# Side-chain swaps in a nanobody against a Thioclava lysozyme inhibitor domain

The target is a C-type lysozyme inhibitor domain-containing protein from unclassified Thioclava.

Target sequence: MLTATYHCERGAEVHAAYLNDTDPQRAVVFLQGRLVVMSHIRSADGAKYAEDGEGEAGYVWWTRGAQAMLDWIAEDGEVQPLLRACRQE

Starting nanobody (numbered sequentially, like the target): QVQLVETGGGLVQAGGSLRLSCAASGNISEFLRVGWYRQAPGKQRELVAAITVGGRTRYADSVQGRFTISRDNAKNAVYLQMNSLTPEDTAVYFCNALDLESWYSPRVETYWGQGTQVTVSS

The predicted pose of the binder on its target:
């Protein structure tokens, strides 16, 4: 298990834990007062982690090197940016 | 561009079974979600089943317990096993995939197959 802290715009701070021993690999991210479990999506451009919840909408945590973004993907596929300028410590 | 191709549709008697297949030109393990929708004449397209990259499945209430969605990453395909079919299951069935692309301007691309006809006779 690897952990990372990211500093984002407006003073936001994101704590993530990466679980590399599972299939698929997962990230656990603390958001809005709860832990959000996300499943790794294979990507040629960084690593994407999508919330594997019961609804049609969910969070996506997309990392690329020390950079990361947090988006909410609505039921209709609309991308709603939440954090765009996250950088790992 | 991702292309999705459905196969396995046809005519079947009530109580019978069919297995639909969806082959993708892109890598299915890169999609946020893959699923099956259906549209009967005069009705809106409705979700039948979906499977996430994490393997979580969701089913319409009308098919719960009768249909099973599965994914085979090695064959790059998604399947819909349909059992205990009734005439109400008659529809065109569509494979659907959501793909999040472009780091610099993130956008979900939605891909649809052309559909395969399933007809259940009484």
């Amino acid at each position: 298990m690897l952990t990372a802290t990211y500093h984002c715009e407006r003073g936001a701070e994101v704590h993530a834990a990466y679980l590399n021993d599972t299939d698929p690999q997962r990230a656990v991210v603390f958001l809005q007062g709860r832990l959000v479990v996300m499943s790794h999506i294979r990507s040629a451009d960084g690593a994407k982690y999508a919330e594997d919840g019961e609804g049609e909408a969910g969070y996506v945590w997309w990392t690329r090197g020390a950079q990361a973004m947090l988006d909410w993907i609505a039921e209709d596929g609309e991308v709603q940016p939440l954090l765009r300028a996250c950088r790992q410590e | 561009q991702v292309q999705l191709v459905e196969t396995g549709g046809g005519l079947v008697q009530a109580g019978g079974s069919l297995r639909l297949s969806c082959a993708a030109s892109g890598n299915i393990s890169e999609f946020l979600r893959v699923g099956w929708y259906r549209q009967a004449p005069g009705k809106q397209r409705e979700l039948v089943a979906a499977i996430t990259v994490g393997g979580r499945t969701r089913y319409a209430d009308s098919v719960q317990g009768r249909f099973t969605i599965s994914r085979d990453n090695a064959k790059n395909a998604v399947y819909l096993q349909m059992n205990s079919l009734t005439p109400e299951d008659t529809a065109v069935y569509f494979c659907n995939a959501l793909d999040l692309e472009s780091w610099y301007s993130p956008r979900v691309e939605t891909y649809w197959g052309q559909g395969t006809q399933v007809t259940v006779s009484s």

Every structure and outcome here was predicted computationally, and none was tested experimentally.

## 1. R58L

R58L made a far poorer predicted binder than the starting design. In CDR2, Arg58 had packed against the target's Glu56 and formed a salt bridge with it. The mutant could not be placed reliably, plausibly because leucine offers neither charge nor hydrogen bonds to this acidic loop.

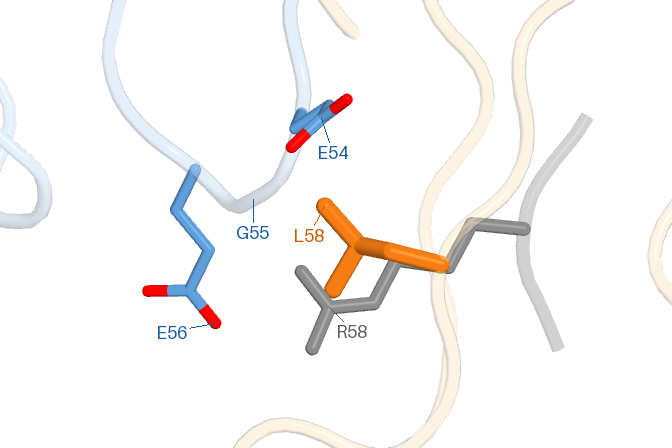
R58L near target Glu54, Gly55 and Glu56, with the old side chain gray, the new one orange and target residues blue. These views use one predicted model apiece and draw its polar contacts as dashes; a bond that most other predictions lack is treated as absent in the text.

## 2. E30D/V53L/G54Y/W103I

E30D/V53L/G54Y/W103I was expected to bind much more weakly than the starting design. Glu30 had rested on target Arg42, Val53 on Ser39 and Ile41, and Gly54 at the interface's edge. Trp103 in CDR3 had covered the target from Trp62 to Arg64 and Gln67 to Met69. Shrinking that ring could have been costly, but no dependable pose emerged and no swap could be singled out.

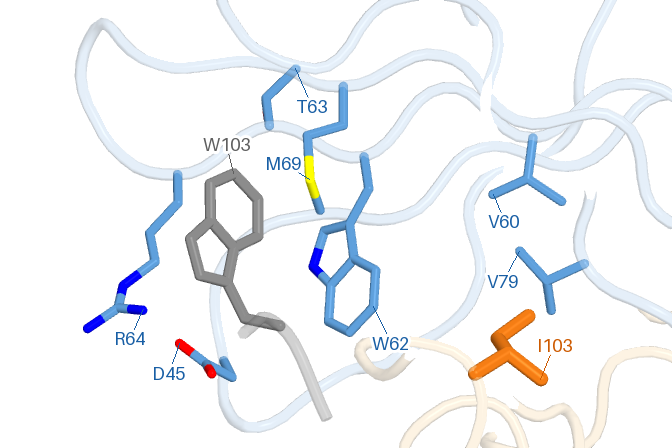
W103I laid onto the earlier design's pose, near target Trp62, Thr63, Arg64 and Met69.

## 3. L98R

L98R gave a better predicted binder and became the running best. Leu98 in CDR3 had made no lasting target contact, whereas arginine formed a salt bridge with target Glu56 and a hydrogen bond to the Glu75 backbone. The binder's Asp99 also paired with target Lys48. A long, positive side chain apparently suited these acidic surroundings.

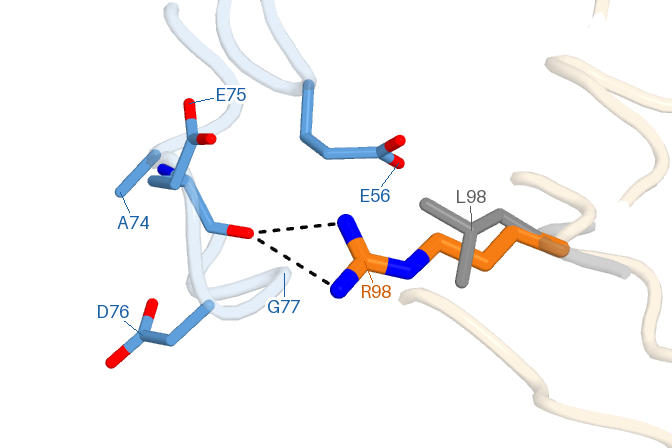
L98R with target Glu56 and Glu75.

## 4. T52I/R56G/R58K/S102K

T52I/R56G/R58K/S102K was a far poorer predicted binder than the running best, and its placement was uncertain. In CDR2, Thr52 had hydrogen-bonded to target Asp52, while Arg56 and Arg58 had formed salt bridges with Glu54 and Glu56. Ser102 had only grazed target Trp62. Removing the hydroxyl and one positive charge may have loosened CDR2's hold, though neither change was isolated.

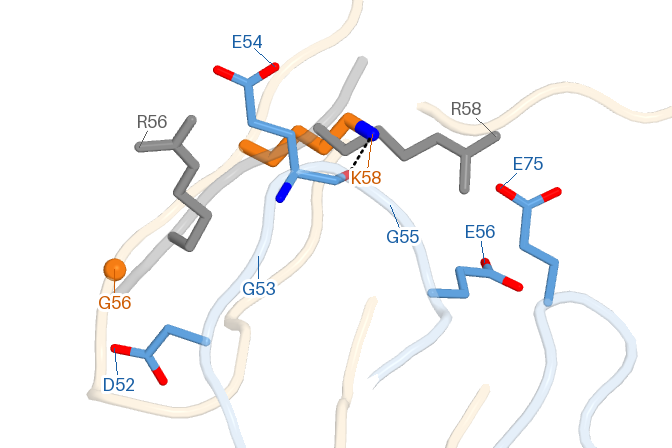
R58K and R56G beside target Asp52, Glu54 and Glu56.

## 5. W103F

With W103F, the nanobody was expected to be a weaker binder than the running best. Phenylalanine kept most of tryptophan's contacts but no longer reached target Ala68, and the binder's Pro106 came off Trp62 and Met69. New hydrogen bonds, from the Phe103 backbone to target Arg84 and from Tyr104 to target Gln67, apparently did not repay the lost packing.

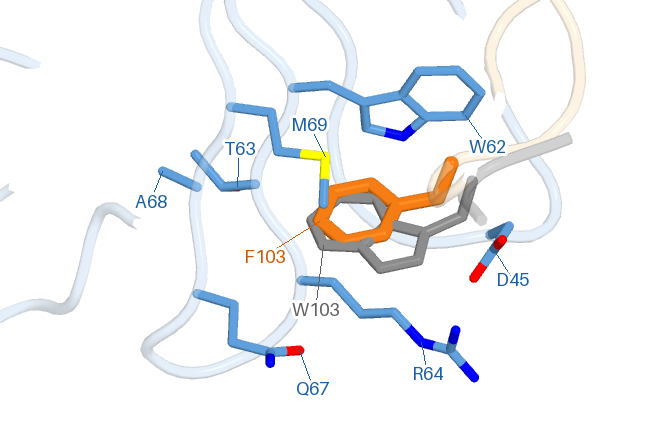
W103F against target Trp62, Arg64, Ala68 and Met69.

## 6. T52S/V53A/R56S/W103F

T52S/V53A/R56S/W103F also yielded a poorer predicted binder. Ser52 kept the hydrogen bond to target Asp52, and Ala53 still touched Ile41. Ser56 hydrogen-bonded to Asp52 but gave up arginine's salt bridge with Glu54. Phe103 brought the same packing losses as it had alone, so the CDR2 swaps were not necessarily responsible.

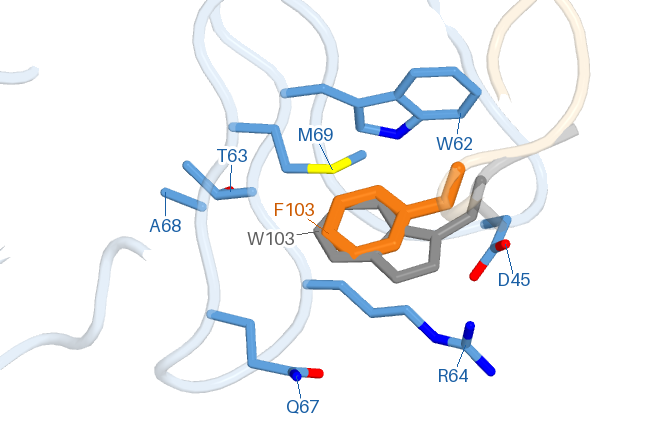
W103F in this mutant, near target Trp62, Gln67, Ala68 and Met69.

## 7. S29W/V53F/R98N/S102F

S29W/V53F/R98N/S102F was expected to be a much weaker binder than the running best. Ser29 in CDR1 had shared a backbone hydrogen bond with target Arg42, Val53 had touched Ile41, and Ser102 had brushed Trp62. Three bulky rings replaced them, while Arg98 lost the charge that paired with target Glu56. Crowding or lost attraction could explain the result, but there was no trustworthy pose to check.

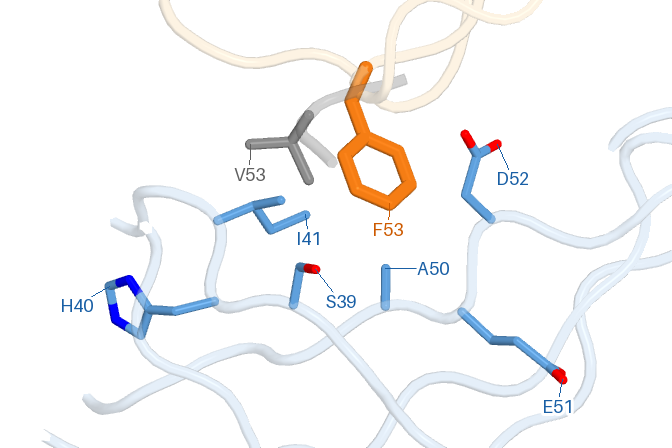
V53F near target Ser39, Ile41 and Asp52.

## 8. E101G/S102D/W103F/T110I

E101G/S102D/W103F/T110I, all in CDR3, produced a better predicted binder and was carried forward. Glu101 had only skimmed target Trp62, whereas Gly101 made a backbone hydrogen bond to Lys48, as the binder's Leu100 lost its own. Asp102 stayed marginal, Ile110 made no lasting contact, and Phe103 again missed target Ala68. CDR2 gained contacts with target Asp52 and Gly53.

Since W103F alone had hurt, the gain presumably depended on one or more of the other swaps. Glycine's flexibility may have helped the loop settle.

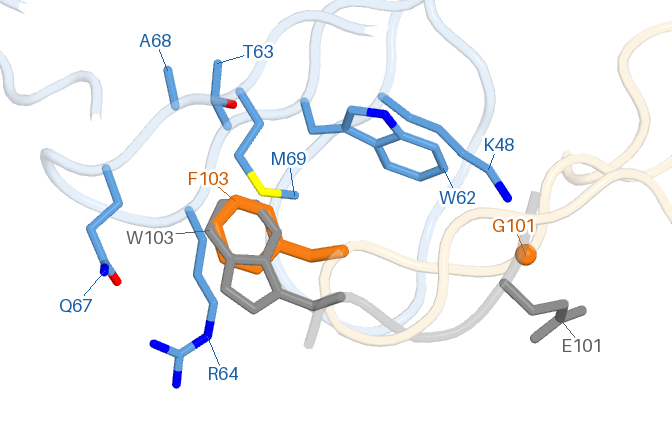
W103F and E101G with target Lys48, Trp62, Arg64 and Met69.

## 9. E30T/R33Y/L100M/F103S

E30T/R33Y/L100M/F103S left a far poorer predicted binder, in a shifted pose. Thr30 still lay on target Arg42, but Tyr33 reduced a salt bridge with Glu56 to a hydrogen bond and packing. Met100 touched target Ile41, Lys48 and Val60, abandoning leucine's contact with Trp62, and Ser103 lost the ring's broad packing. Both charge pairing and hydrophobic cover diminished, and either may have mattered.

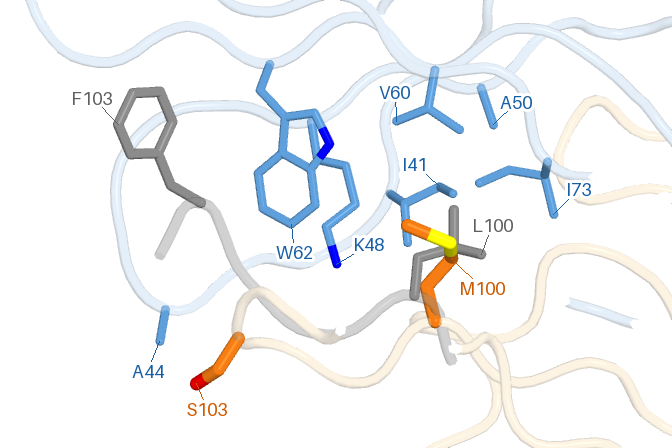
L100M and F103S near target Ile41, Lys48, Val60 and Trp62.

## 10. R107S

R107S made an essentially equal predicted binder, so the running best stood. Arg107 in CDR3 had only brushed target Val79, and serine was similarly peripheral. Contacts elsewhere came and went, but this side chain seemed to contribute little.

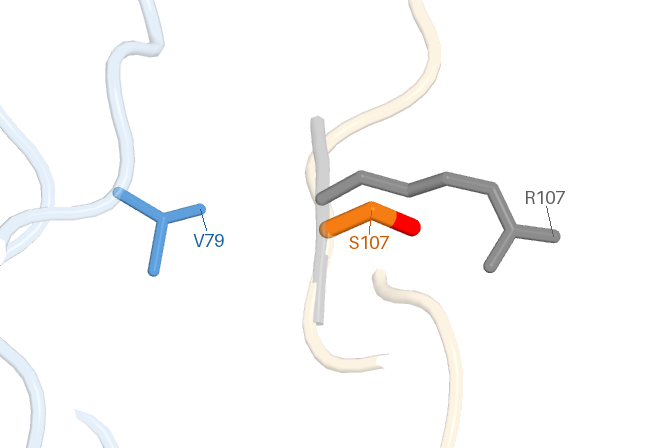
R107S beside target Val79.

## 11. R98P

R98P was expected to bind more weakly than the running best. Arg98 had held target Glu56 through a salt bridge, packing and a hydrogen bond to its backbone. Proline made no stable contact, and the bridge from the binder's Asp99 to target Lys48 vanished too. This mirrored L98R and supported a role for arginine's charge and reach, though proline may also have distorted the loop.

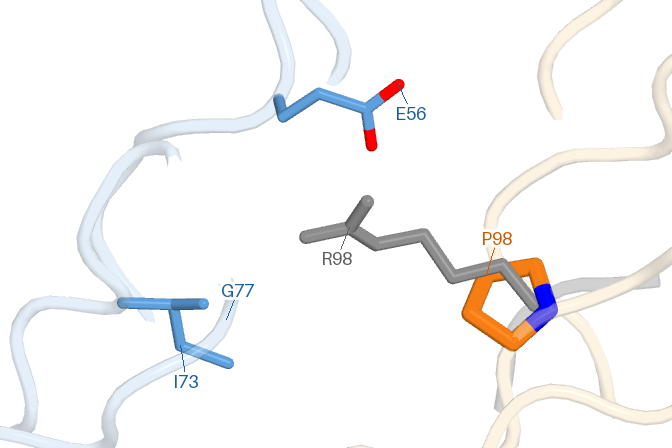
R98P near target Glu56, Ile73 and Gly77.

## 12. T52K/F103N

For T52K/F103N, the outcome was a predicted binder about as good as the running best, which was retained. The pose shifted, and Asn103 lost phenylalanine's packing entirely. Lys52 traded threonine's hydrogen bond with target Asp52 for bonds to the backbone of Gly53, Gly55 and Ala57. These may have compensated, suggesting that the ring at 103 was dispensable in this altered arrangement.

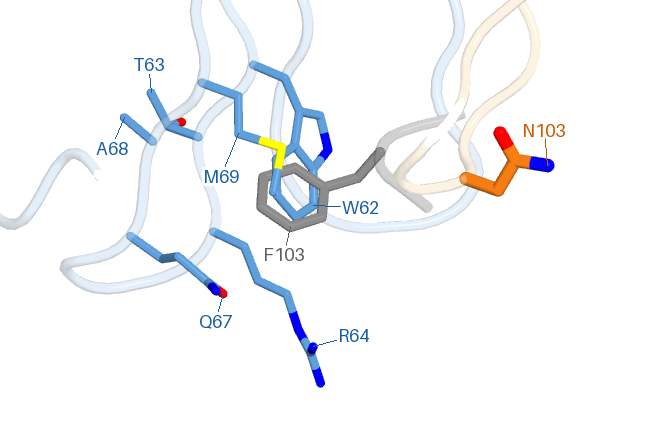
F103N near target Trp62, Arg64, Gln67 and Met69.

## 13. V53L/L100Y

V53L/L100Y resulted in a far poorer predicted binder. Leu53 left target Ile41 for Pro24. Tyr100 kept leucine's contacts with target Val60 and Trp62 and added Ile41, Ala50, Ile73 and a backbone hydrogen bond to Lys48. However, the binder's Ser29 and Gly54 lost their backbone hydrogen bonds. The larger side chains may have nudged neighbouring loops aside, but the contacts did not fully explain so large a drop.

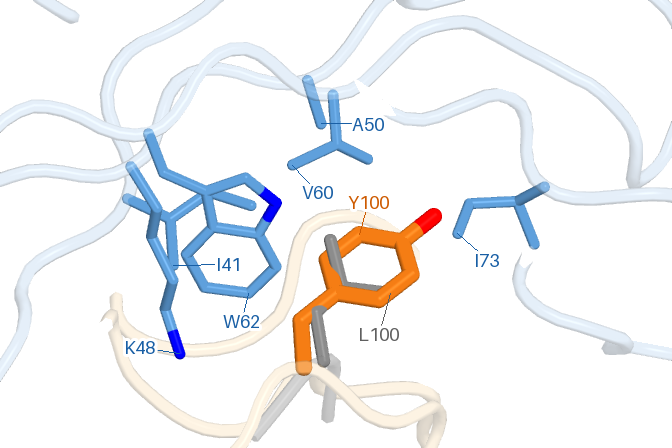
L100Y among target Ile41, Ala50, Val60, Trp62 and Ile73.

## 14. V53A

V53A was expected to be neither a stronger nor a weaker binder, and was not kept. Alanine still touched target Ile41, so a small side chain seemed sufficient at this CDR2 position. The binder's Ser29 lost its backbone bond here too, which argued against that loss alone explaining the previous mutant.

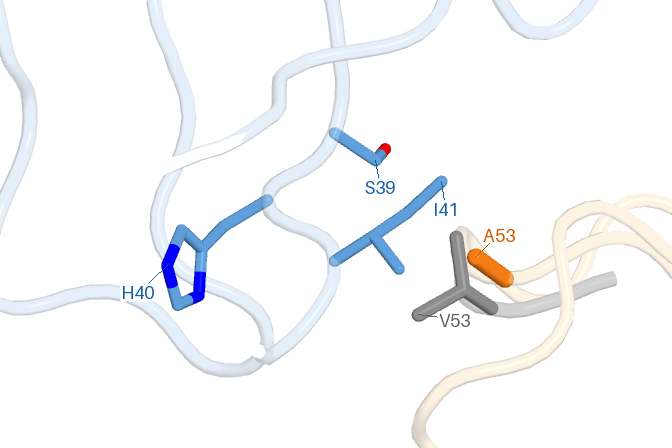
V53A with target Ser39, His40 and Ile41.

## 15. L32Q/G55N

L32Q/G55N was a better predicted binder and took over as the running best. In CDR1, Leu32 had packed on target Ile41 and Asp52, whereas glutamine lay against Ile41 and Ala50. Asn55 in CDR2 made no lasting contact, and the binder's Leu100 gained target Ile73. A polar residue at 32 may sit more comfortably near the acidic loop, but the two swaps were not tested separately.

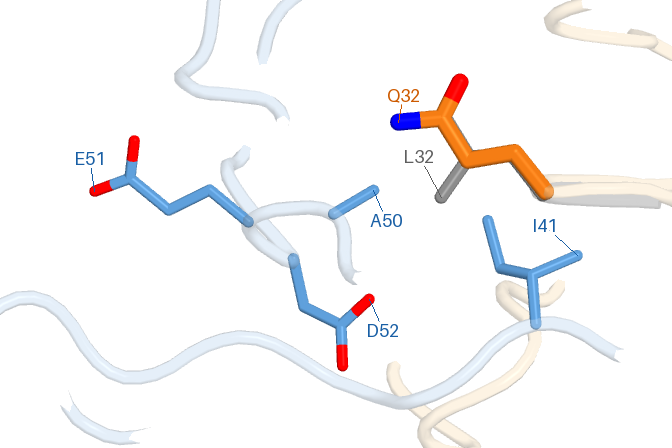
L32Q near target Ile41, Ala50 and Asp52.

## 16. F31Y/R33S/T52S/P106L

F31Y/R33S/T52S/P106L was expected to be a much weaker binder than the running best. Tyr31 stayed peripheral and Ser52 kept the bond to target Asp52, but Ser33 replaced the Glu56 salt bridge with a hydrogen bond. Leu106 exchanged proline's packing on target Trp62 for a backbone bond to Val79. The binder's Asp99 and Tyr104 also lost their bonds to target Lys48 and Arg64. Lost charge and a loosened CDR3 were both plausible causes.

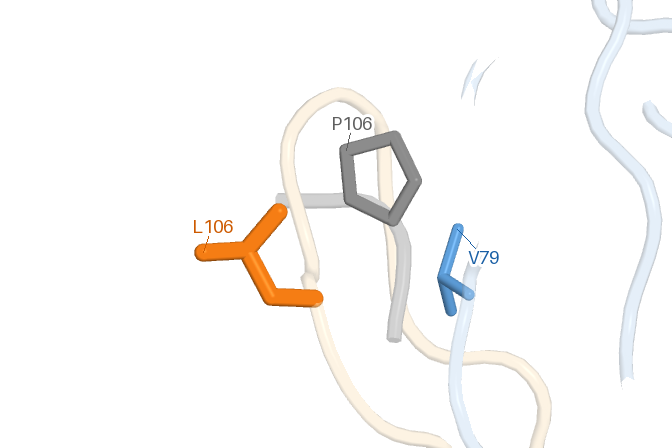
P106L near target Val79, with the old binder laid onto the new pose.

## What this target wants from a binder

The best design overall was mutant 15, which carried L32Q/G55N/L98R/E101G/S102D/W103F/T110I. It was a far better predicted binder than the start, with a confidently modelled interface.

Final sequence: QVQLVETGGGLVQAGGSLRLSCAASGNISEFQRVGWYRQAPGKQRELVAAITVGNRTRYADSVQGRFTISRDNAKNAVYLQMNSLTPEDTAVYFCNARDLGDFYSPRVEIYWGQGTQVTVSS

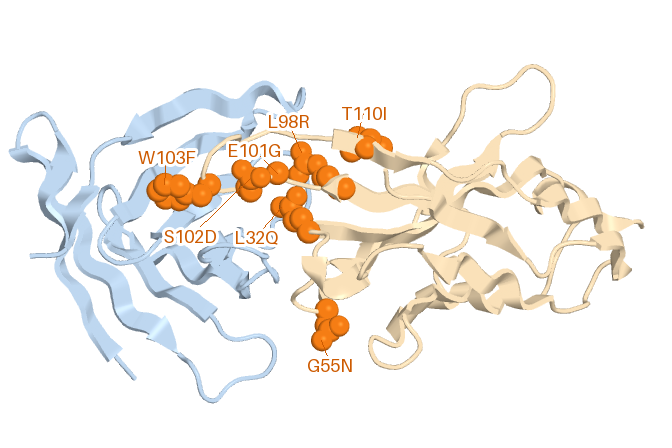
The whole final complex, with the target pale blue, the binder pale orange and side chains that differ from the start as orange spheres.

The predictions favored positive and hydrogen-bonding side chains facing the target's acidic loop from Asp52 to Glu56. The binder's Arg33 and Arg98 paired with Glu56, Arg58 bonded to the Glu54 backbone, and Thr52 and Arg56 held Asp52. Single swaps gave the clearest support to the arginines at 58 and 98.

On the target's strands, the predictions favored hydrophobic cover from CDR3: Leu100 on Val60, Trp62 and Ile73, Pro106 on Trp62, and Val108 on Ile73. An aromatic ring at 103 spanned target Trp62, Arg64 and Met69, with tryptophan beating phenylalanine in the only direct comparison. Polar contacts framed this patch, with the binder's Asp99 and Gly101 on target Lys48 and Tyr104 on Arg64. CDR1 rested on target Ile41 and Arg42.

Binder position 107 tolerated serine, and 53 accepted valine or alanine. The predictions argued against removing the arginines around Glu56 and, less certainly because those swaps came in groups, against enlarging position 53 or replacing Leu100 or Pro106.